User: The target is an ABM domain-containing protein from Alphaproteobacteria: MQARLFMMTLGPGMRDVATAIANEAYQTSKGMPGFVSATYMIFDEAGGEYGSLTVWKTEADANAAAEKLTPWVMQKIGDKFKSPPVIRLAEIHEPA

The starting binder is a nanobody: EVQLVESGGGLVQAGGSLRLSCVASGISLRGSLLAWYRQPPGNERDWVATIFLDQTAYADSVKGRFTVSRDNAKNTLYLQMNSLEPEDTATYYCWDDRHRIWGQGTLVTVSS

Here is the predicted structure of the unmutated complex.
Amino acid sequence: MQARLFMMTLGPGMRDVATAIANEAYQTSKGMPGFVSATYMIFDEAGGEYGSLTVWKTEADANAAAEKLTPWVMQKIGDKFKSPPVIRLAEIHEPA
Amino acid sequence: EVQLVESGGGLVQAGGSLRLSCVASGISLRGSLLAWYRQPPGNERDWVATIFLDQTAYADSVKGRFTVSRDNAKNTLYLQMNSLEPEDTATYYCWDDRHRIWGQGTLVTVSS
Repeated sequence: MQARLFMMTLGPGMRDVATAIANEAYQTSKGMPGFVSATYMIFDEAGGEYGSLTVWKTEADANAAAEKLTPWVMQKIGDKFKSPPVIRLAEIHEPA
Repeated sequence: EVQLVESGGGLVQAGGSLRLSCVASGISLRGSLLAWYRQPPGNERDWVATIFLDQTAYADSVKGRFTVSRDNAKNTLYLQMNSLEPEDTATYYCWDDRHRIWGQGTLVTVSS
């Protein structure tokens, strides 16, 4: 299985924007092939740091999701980012 | 050595056009999410445009005037800037998300 980490910094006062984006991203993600789960995180509300960890069955599924969702999020709120988002794809190790 | 090098900046009159280039060396841009950012004098670095595969996104302030594109064979990212305005004056940086590197920047000055 593959994980996709997405982290963004929007600055203070942006929680409603961040959660609205997360809700839309979730609705899109759960309808895509290979979707397993999504976790949306608030790291620092005062600094406006938010993120998601999504899990996909295969690397191809995760890549297809990134191809659809990353340009979409940039178009929706890319002008609100204080820095480039952190976007990482990683293989999941299940501990024995 | 891994680097991104921007070029094509300069002084241009309002209403004019410029084409910026960002050439990568030591890495391939193929498959990367690539972006242009700009930093106006005395301000924070602002997002301008993103390209990932065939998909693009633009900041509202540049939509319809700027076009981002890529040429994988030349390992180059482009920004075509039309109908330039003084508010577009900034240092323009390219960003490769996969490799998490910035270019050194190219200055664009738009005179009124």

Where do they meet?

Reply: The nanobody's CDR2 and framework Trp47 cover a helical stretch of the target from Ala66 to Asp79. Binder Tyr37, Trp95 and Trp102 gather around target Pro84, while CDR3 reaches the target strand at Val86 and Ile87. Numbering is sequential along each chain, not an antibody scheme. All structures and outcomes here come from computed predictions, not measurements.

User: What does A57E in CDR2 do?

Reply: Predicted binding is far weaker. Binder Ala57 rests against target Met74 and Gln75, and with glutamate no reliable complex emerges. A longer, charged side chain probably fits poorly against this helix.

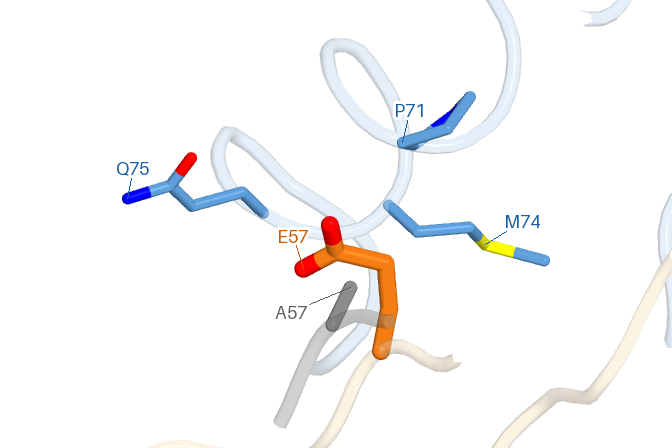
A57E near target Pro71, Met74 and Gln75, with the old side chain gray, the new one orange and target residues blue. These views use one predicted model apiece and draw its polar contacts as dashes; some don't hold up in repeat predictions, and the text doesn't count them.

User: And D97N in CDR3?

Reply: It comes out ahead in the prediction and becomes the parent, the design on which further substitutions are made. Binder Asp97 lies against target Ile87, whereas asparagine only grazes Pro85 and Ile87. Packing does not explain the gain, but shedding a charge beside nonpolar residues might.

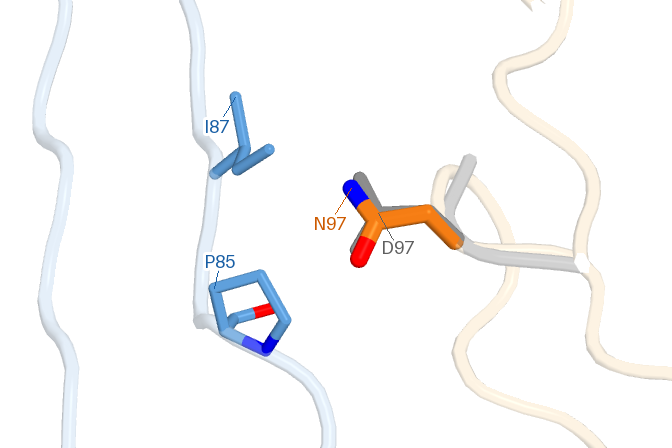
D97N beside target Pro85 and Ile87.

User: What about W95M with N97I?

Reply: This variant falls far behind in the prediction, with no dependable placement. It replaces both the ring against target Pro84 and the amide near Ile87, so either loss could be responsible.

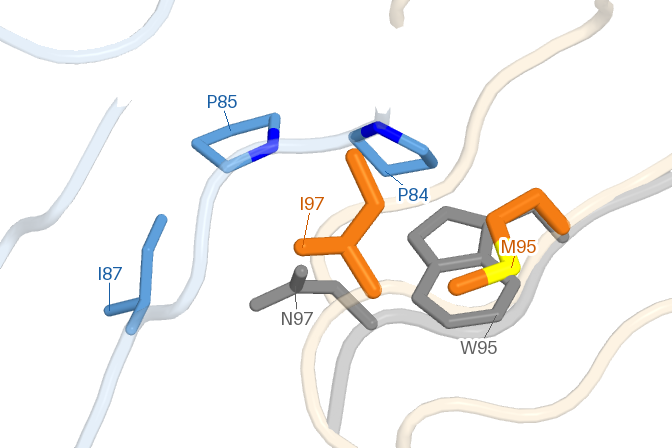
W95M and N97I with target Pro84, Pro85 and Ile87.

User: How does A57Y fare?

Reply: Predicted binding is much weaker, and the pose is uncertain. Tyrosine is uncharged, which suggests that bulk alone can cause trouble where alanine meets target Met74 and Gln75.

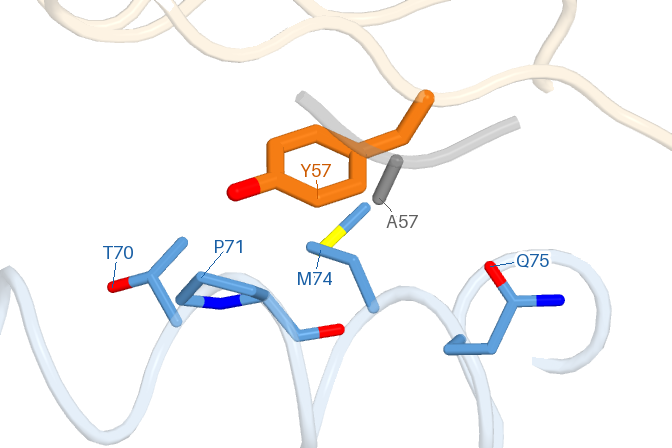
A57Y near target Thr70, Pro71, Met74 and Gln75.

User: And L33F in CDR1?

Reply: Predicted binding is about the same, so the parent keeps leucine. Phenylalanine retains the contact with target Thr70 and adds Met74 and Ile87, but binder Arg100 loses target Val86. The changes may cancel.

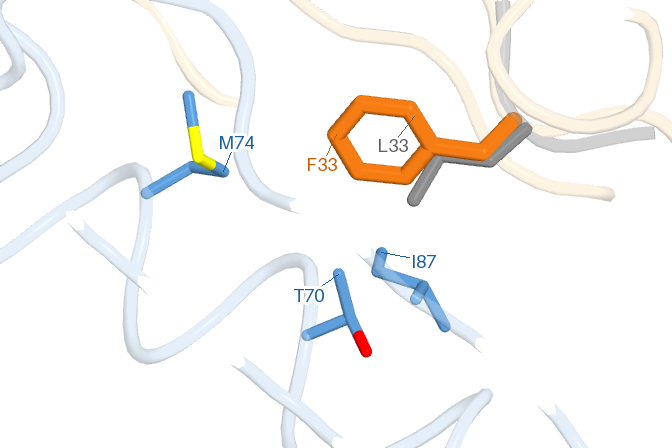
L33F with target Thr70, Met74 and Ile87.

User: What happens with F52V and Q55M in CDR2?

Reply: They come out far behind in the prediction, without a trustworthy pose. In the parent, Phe52 spans target Ala66, Glu67 and Pro71, and binder Gln55 also meets that proline. Valine may cover too little of the helix, though its effect cannot be separated from methionine's.

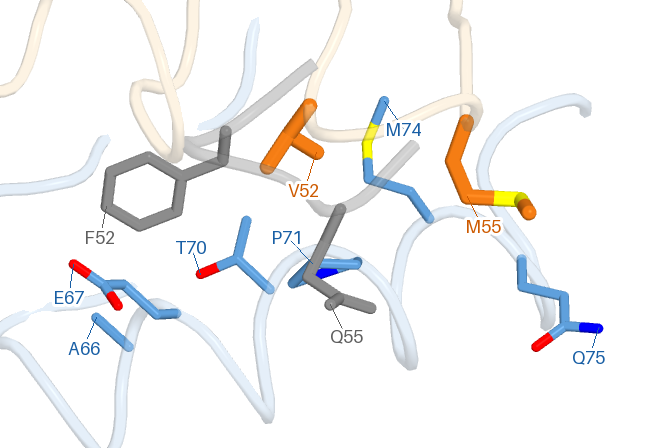
F52V and Q55M along the target helix, including Ala66, Glu67 and Pro71.

User: What about N97W?

Reply: Predicted binding drops sharply. Asparagine just brushes target Pro85 and Ile87, and tryptophan yields no settled complex. Its large ring may be hard to accommodate beside the strand.

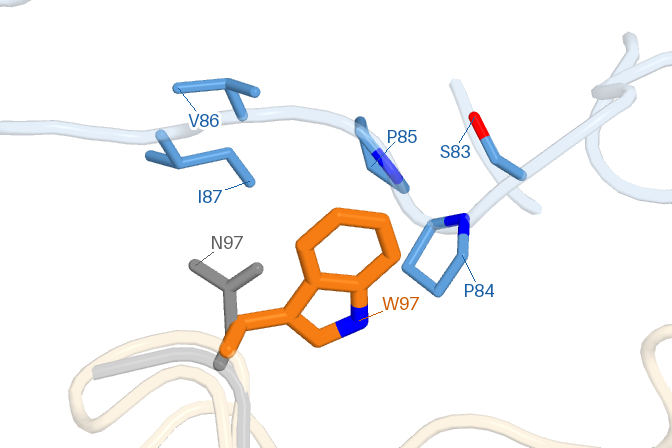
N97W laid onto the parent's pose, near target Ser83 through Ile87.

User: And T50I with A57H?

Reply: The pair trails the parent by a wide margin in the prediction, and its placement is unresolved. Both original CDR2 residues touch target Met74. Crowding by histidine would fit the earlier results at binder position 57, but isoleucine may contribute.

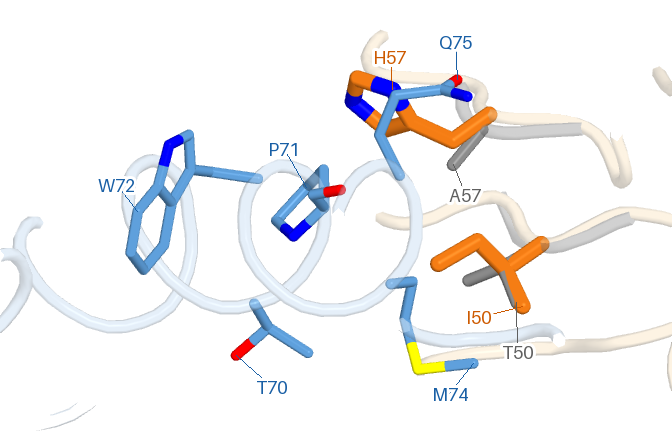
T50I and A57H laid onto the parent's pose, near target Pro71, Met74 and Gln75.

User: How about F52H with N97L?

Reply: Much weaker binding is predicted, with no reliable arrangement. Histidine makes the ring facing target Ala66, Glu67 and Pro71 more polar, while leucine removes the amide near Ile87. Either could be costly.

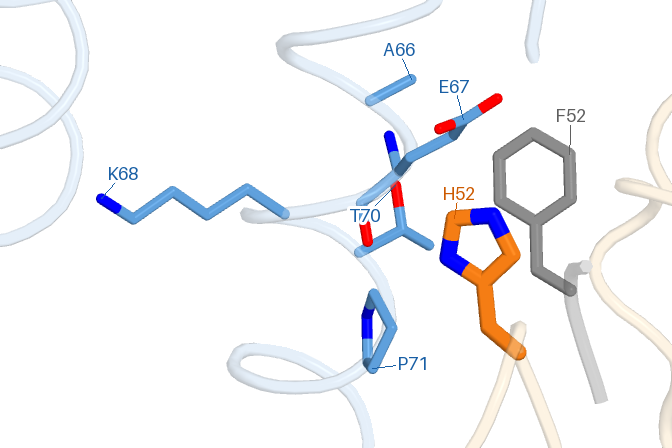
F52H near target Ala66, Glu67 and Pro71.

User: What does A57K give?

Reply: It lands far behind in the prediction and has no convincing pose. Both charges now fare poorly in alanine's place by target Met74 and Gln75, suggesting limited room or a preference for nonpolar contact.

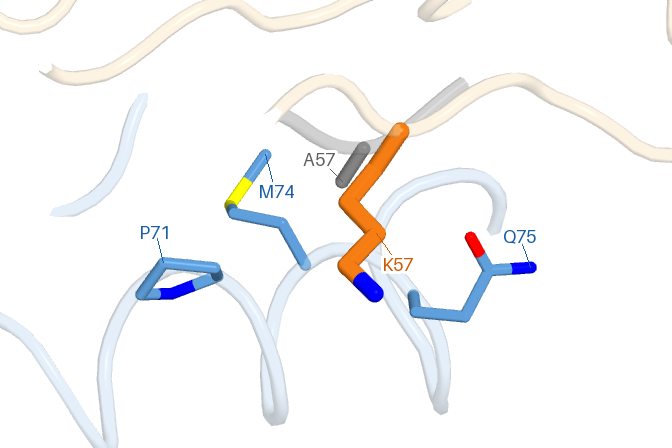
A57K beside target Pro71, Met74 and Gln75.

User: And L53I with N97I?

Reply: Predicted binding is far weaker, and no clear complex forms. Binder Leu53 leans on target Glu67, and isoleucine shifts its branch point. N97I, near target Ile87, is a suspect because it recurs in unfavorable pairs, but it is not isolated.

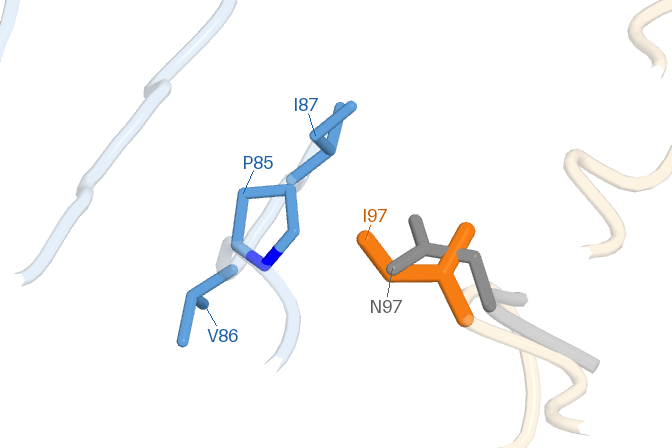
N97I beside target Pro85, Val86 and Ile87.

User: What about T50Q with F52V?

Reply: This variant is also far behind in the prediction, its position uncertain. Glutamine lengthens the side chain facing target Met74, and valine removes the ring over Ala66, Glu67 and Pro71. That ring may matter, though again it does not change alone.

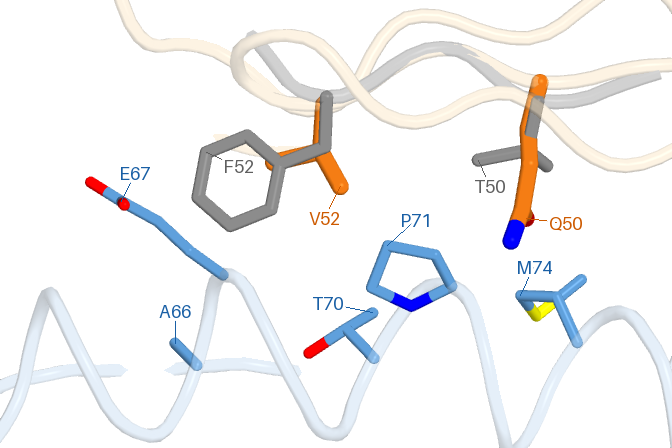
T50Q and F52V laid onto the parent's pose, near target Ala66, Glu67, Pro71 and Met74.

User: And Q55L?

Reply: Predicted binding is much weaker. Binder Gln55 sits against target Pro71, and leucine leaves the complex poorly defined. A nonpolar side chain could suit proline, so glutamine's shape or polar amide may be what counts.

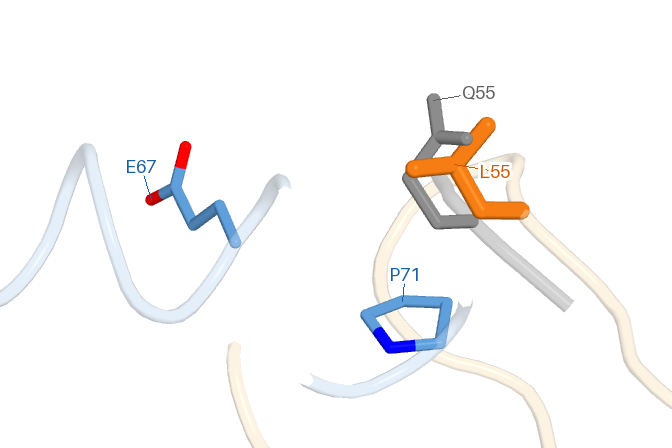
Q55L near target Glu67 and Pro71.

User: How do L53R and A57V fare?

Reply: Predicted binding is stronger, and both substitutions join D97N in the parent. Binder Arg53 keeps leucine's contact with target Glu67 and adds a salt bridge. The binder's compact Val57 reaches target Pro71 as well as Met74 and Gln75. Either substitution could drive the gain.

Elsewhere, binder Gln55 gains a hydrogen bond to the backbone of target Glu67. In exchange, binder Thr50 leaves target Met74, and binder Arg100 loses its hydrogen bond to the Pro85 backbone and its contact with Val86 on the target.

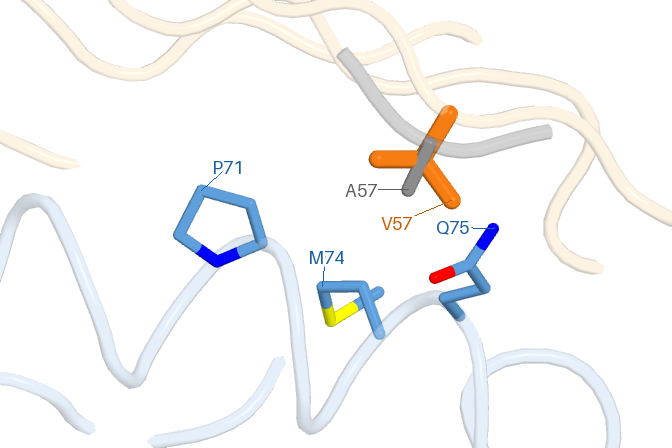
A57V beside target Pro71, Met74 and Gln75.

User: What does Q55T do?

Reply: It comes out about level in the prediction, so glutamine stays. Threonine still meets target Pro71 but lacks the hydrogen bond to the Glu67 backbone. Binder Val57 also loses target Met74, while binder Asn97 settles against target Ile87, perhaps compensating.

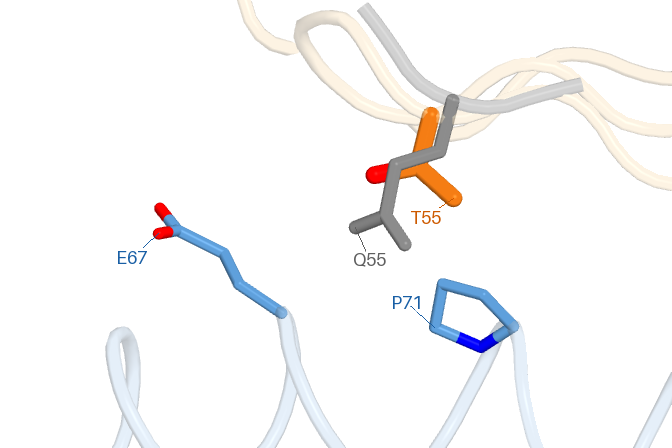
Q55T near target Glu67 and Pro71.

User: And S32K in CDR1 with D54S in CDR2?

Reply: The pair comes out ahead in the prediction and is carried forward. Neither position touches the target consistently, before or after, so the benefit may be indirect. Binder Arg100 gains hydrogen bonds to the backbone of target Pro84 and Pro85 and recovers Val86, while binder Val57 loses target Met74. Altered loop shape or a more positive charge could contribute.

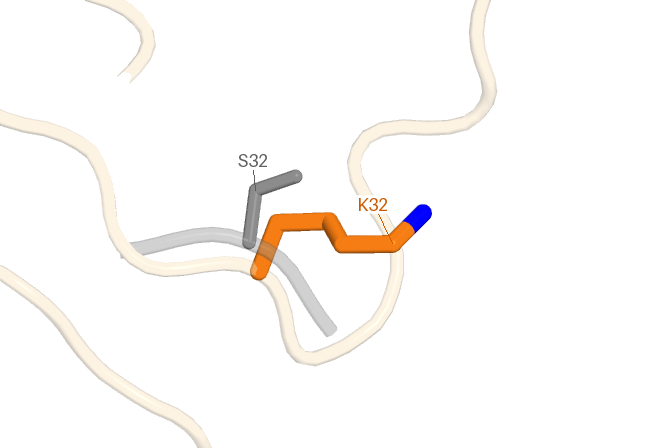
S32K, with no target residue near enough to draw.

User: What about N97S with R100K in CDR3?

Reply: Predicted binding is far weaker, with no dependable pose. The parent's Asn97 now hydrogen-bonds to the backbone of target Ile87, and its Arg100 to that of target Pro84 and Pro85. Serine may be too short, and lysine lacks arginine's broad array of donors, but their effects are not separated.

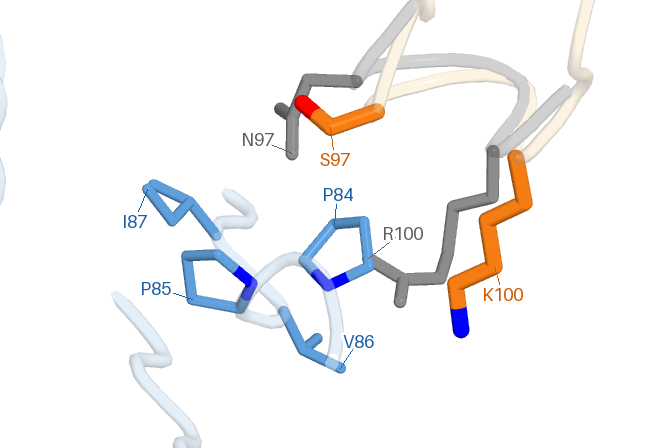
N97S and R100K laid onto the parent's pose, near target Pro84 through Ile87.

User: And N97D?

Reply: It falls far behind in the prediction. The hydrogen bond to the backbone of target Ile87 disappears, and aspartate only skims Pro85, Ile87 and Arg88. The two side chains are similar in size, so asparagine's neutrality or ability to donate a hydrogen bond probably matters.

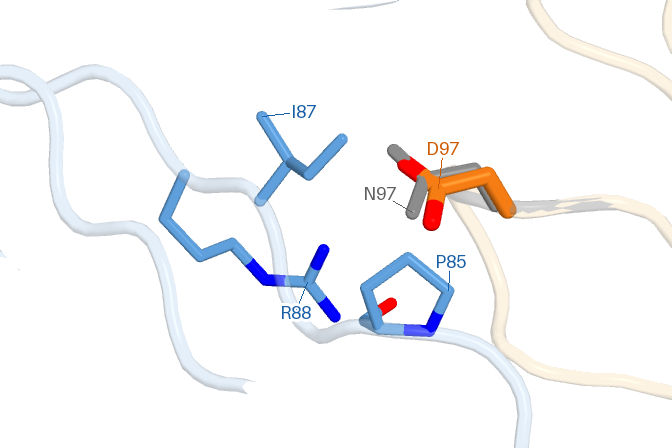
N97D near target Pro85, Ile87 and Arg88.

User: How does L33N with R100K fare?

Reply: Much weaker binding is predicted. Where leucine rests on target Thr70, asparagine makes only glancing contact with Thr70 and Ile87. Binder Lys100 keeps target Val86 but loses the backbone hydrogen bonds and sits near the similarly charged target Arg88. Either substitution could outweigh any relief from binder Asp60 no longer being close to target Asp79.

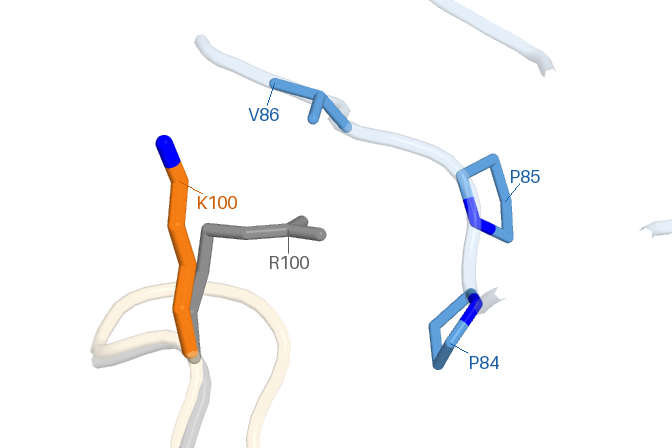
R100K beside target Pro84, Pro85 and Val86.

User: Which design is best overall?

Reply: The one carrying S32K, L53R, D54S, A57V and D97N, with a confidently modelled interface and far stronger predicted binding than the start: EVQLVESGGGLVQAGGSLRLSCVASGISLRGKLLAWYRQPPGNERDWVATIFRSQTVYADSVKGRFTVSRDNAKNTLYLQMNSLEPEDTATYYCWDNRHRIWGQGTLVTVSS

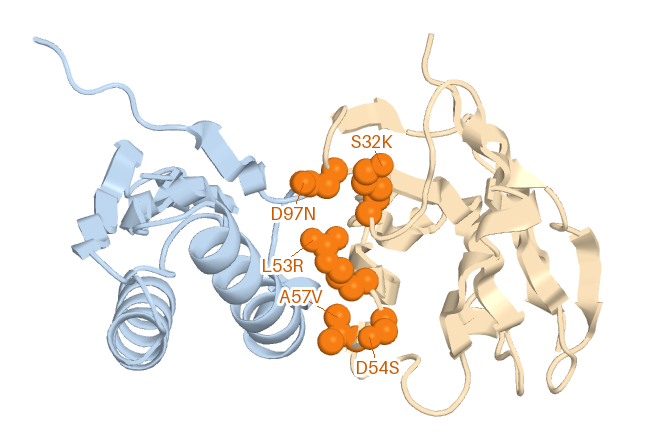
The final complex, with the target pale blue, the binder pale orange and the substituted side chains as orange spheres.

User: What does this target want from a binder?

Reply: Along the target helix, the predictions favor a compact nonpolar residue at binder position 57, here valine by target Pro71, together with arginine at 53 bridging to target Glu67. Binder position 55 takes glutamine or threonine, and 33 takes leucine or phenylalanine against target Thr70. Binder Phe52 appears worth keeping, though it only changes in pairs.

At the target's loop and strand, the favored design keeps binder Tyr37, Trp95 and Trp102 around target Pro84, with binder Asn97 and Arg100 hydrogen-bonding to the target backbone. Binder Lys32 and Ser54 help as a pair without steady contact.

The predictions argue against bulky or charged residues at binder position 57, leucine at 55, and aspartate or tryptophan at 97. Other replacements at 97 and lysine at 100 also look unfavorable, though only from paired substitutions.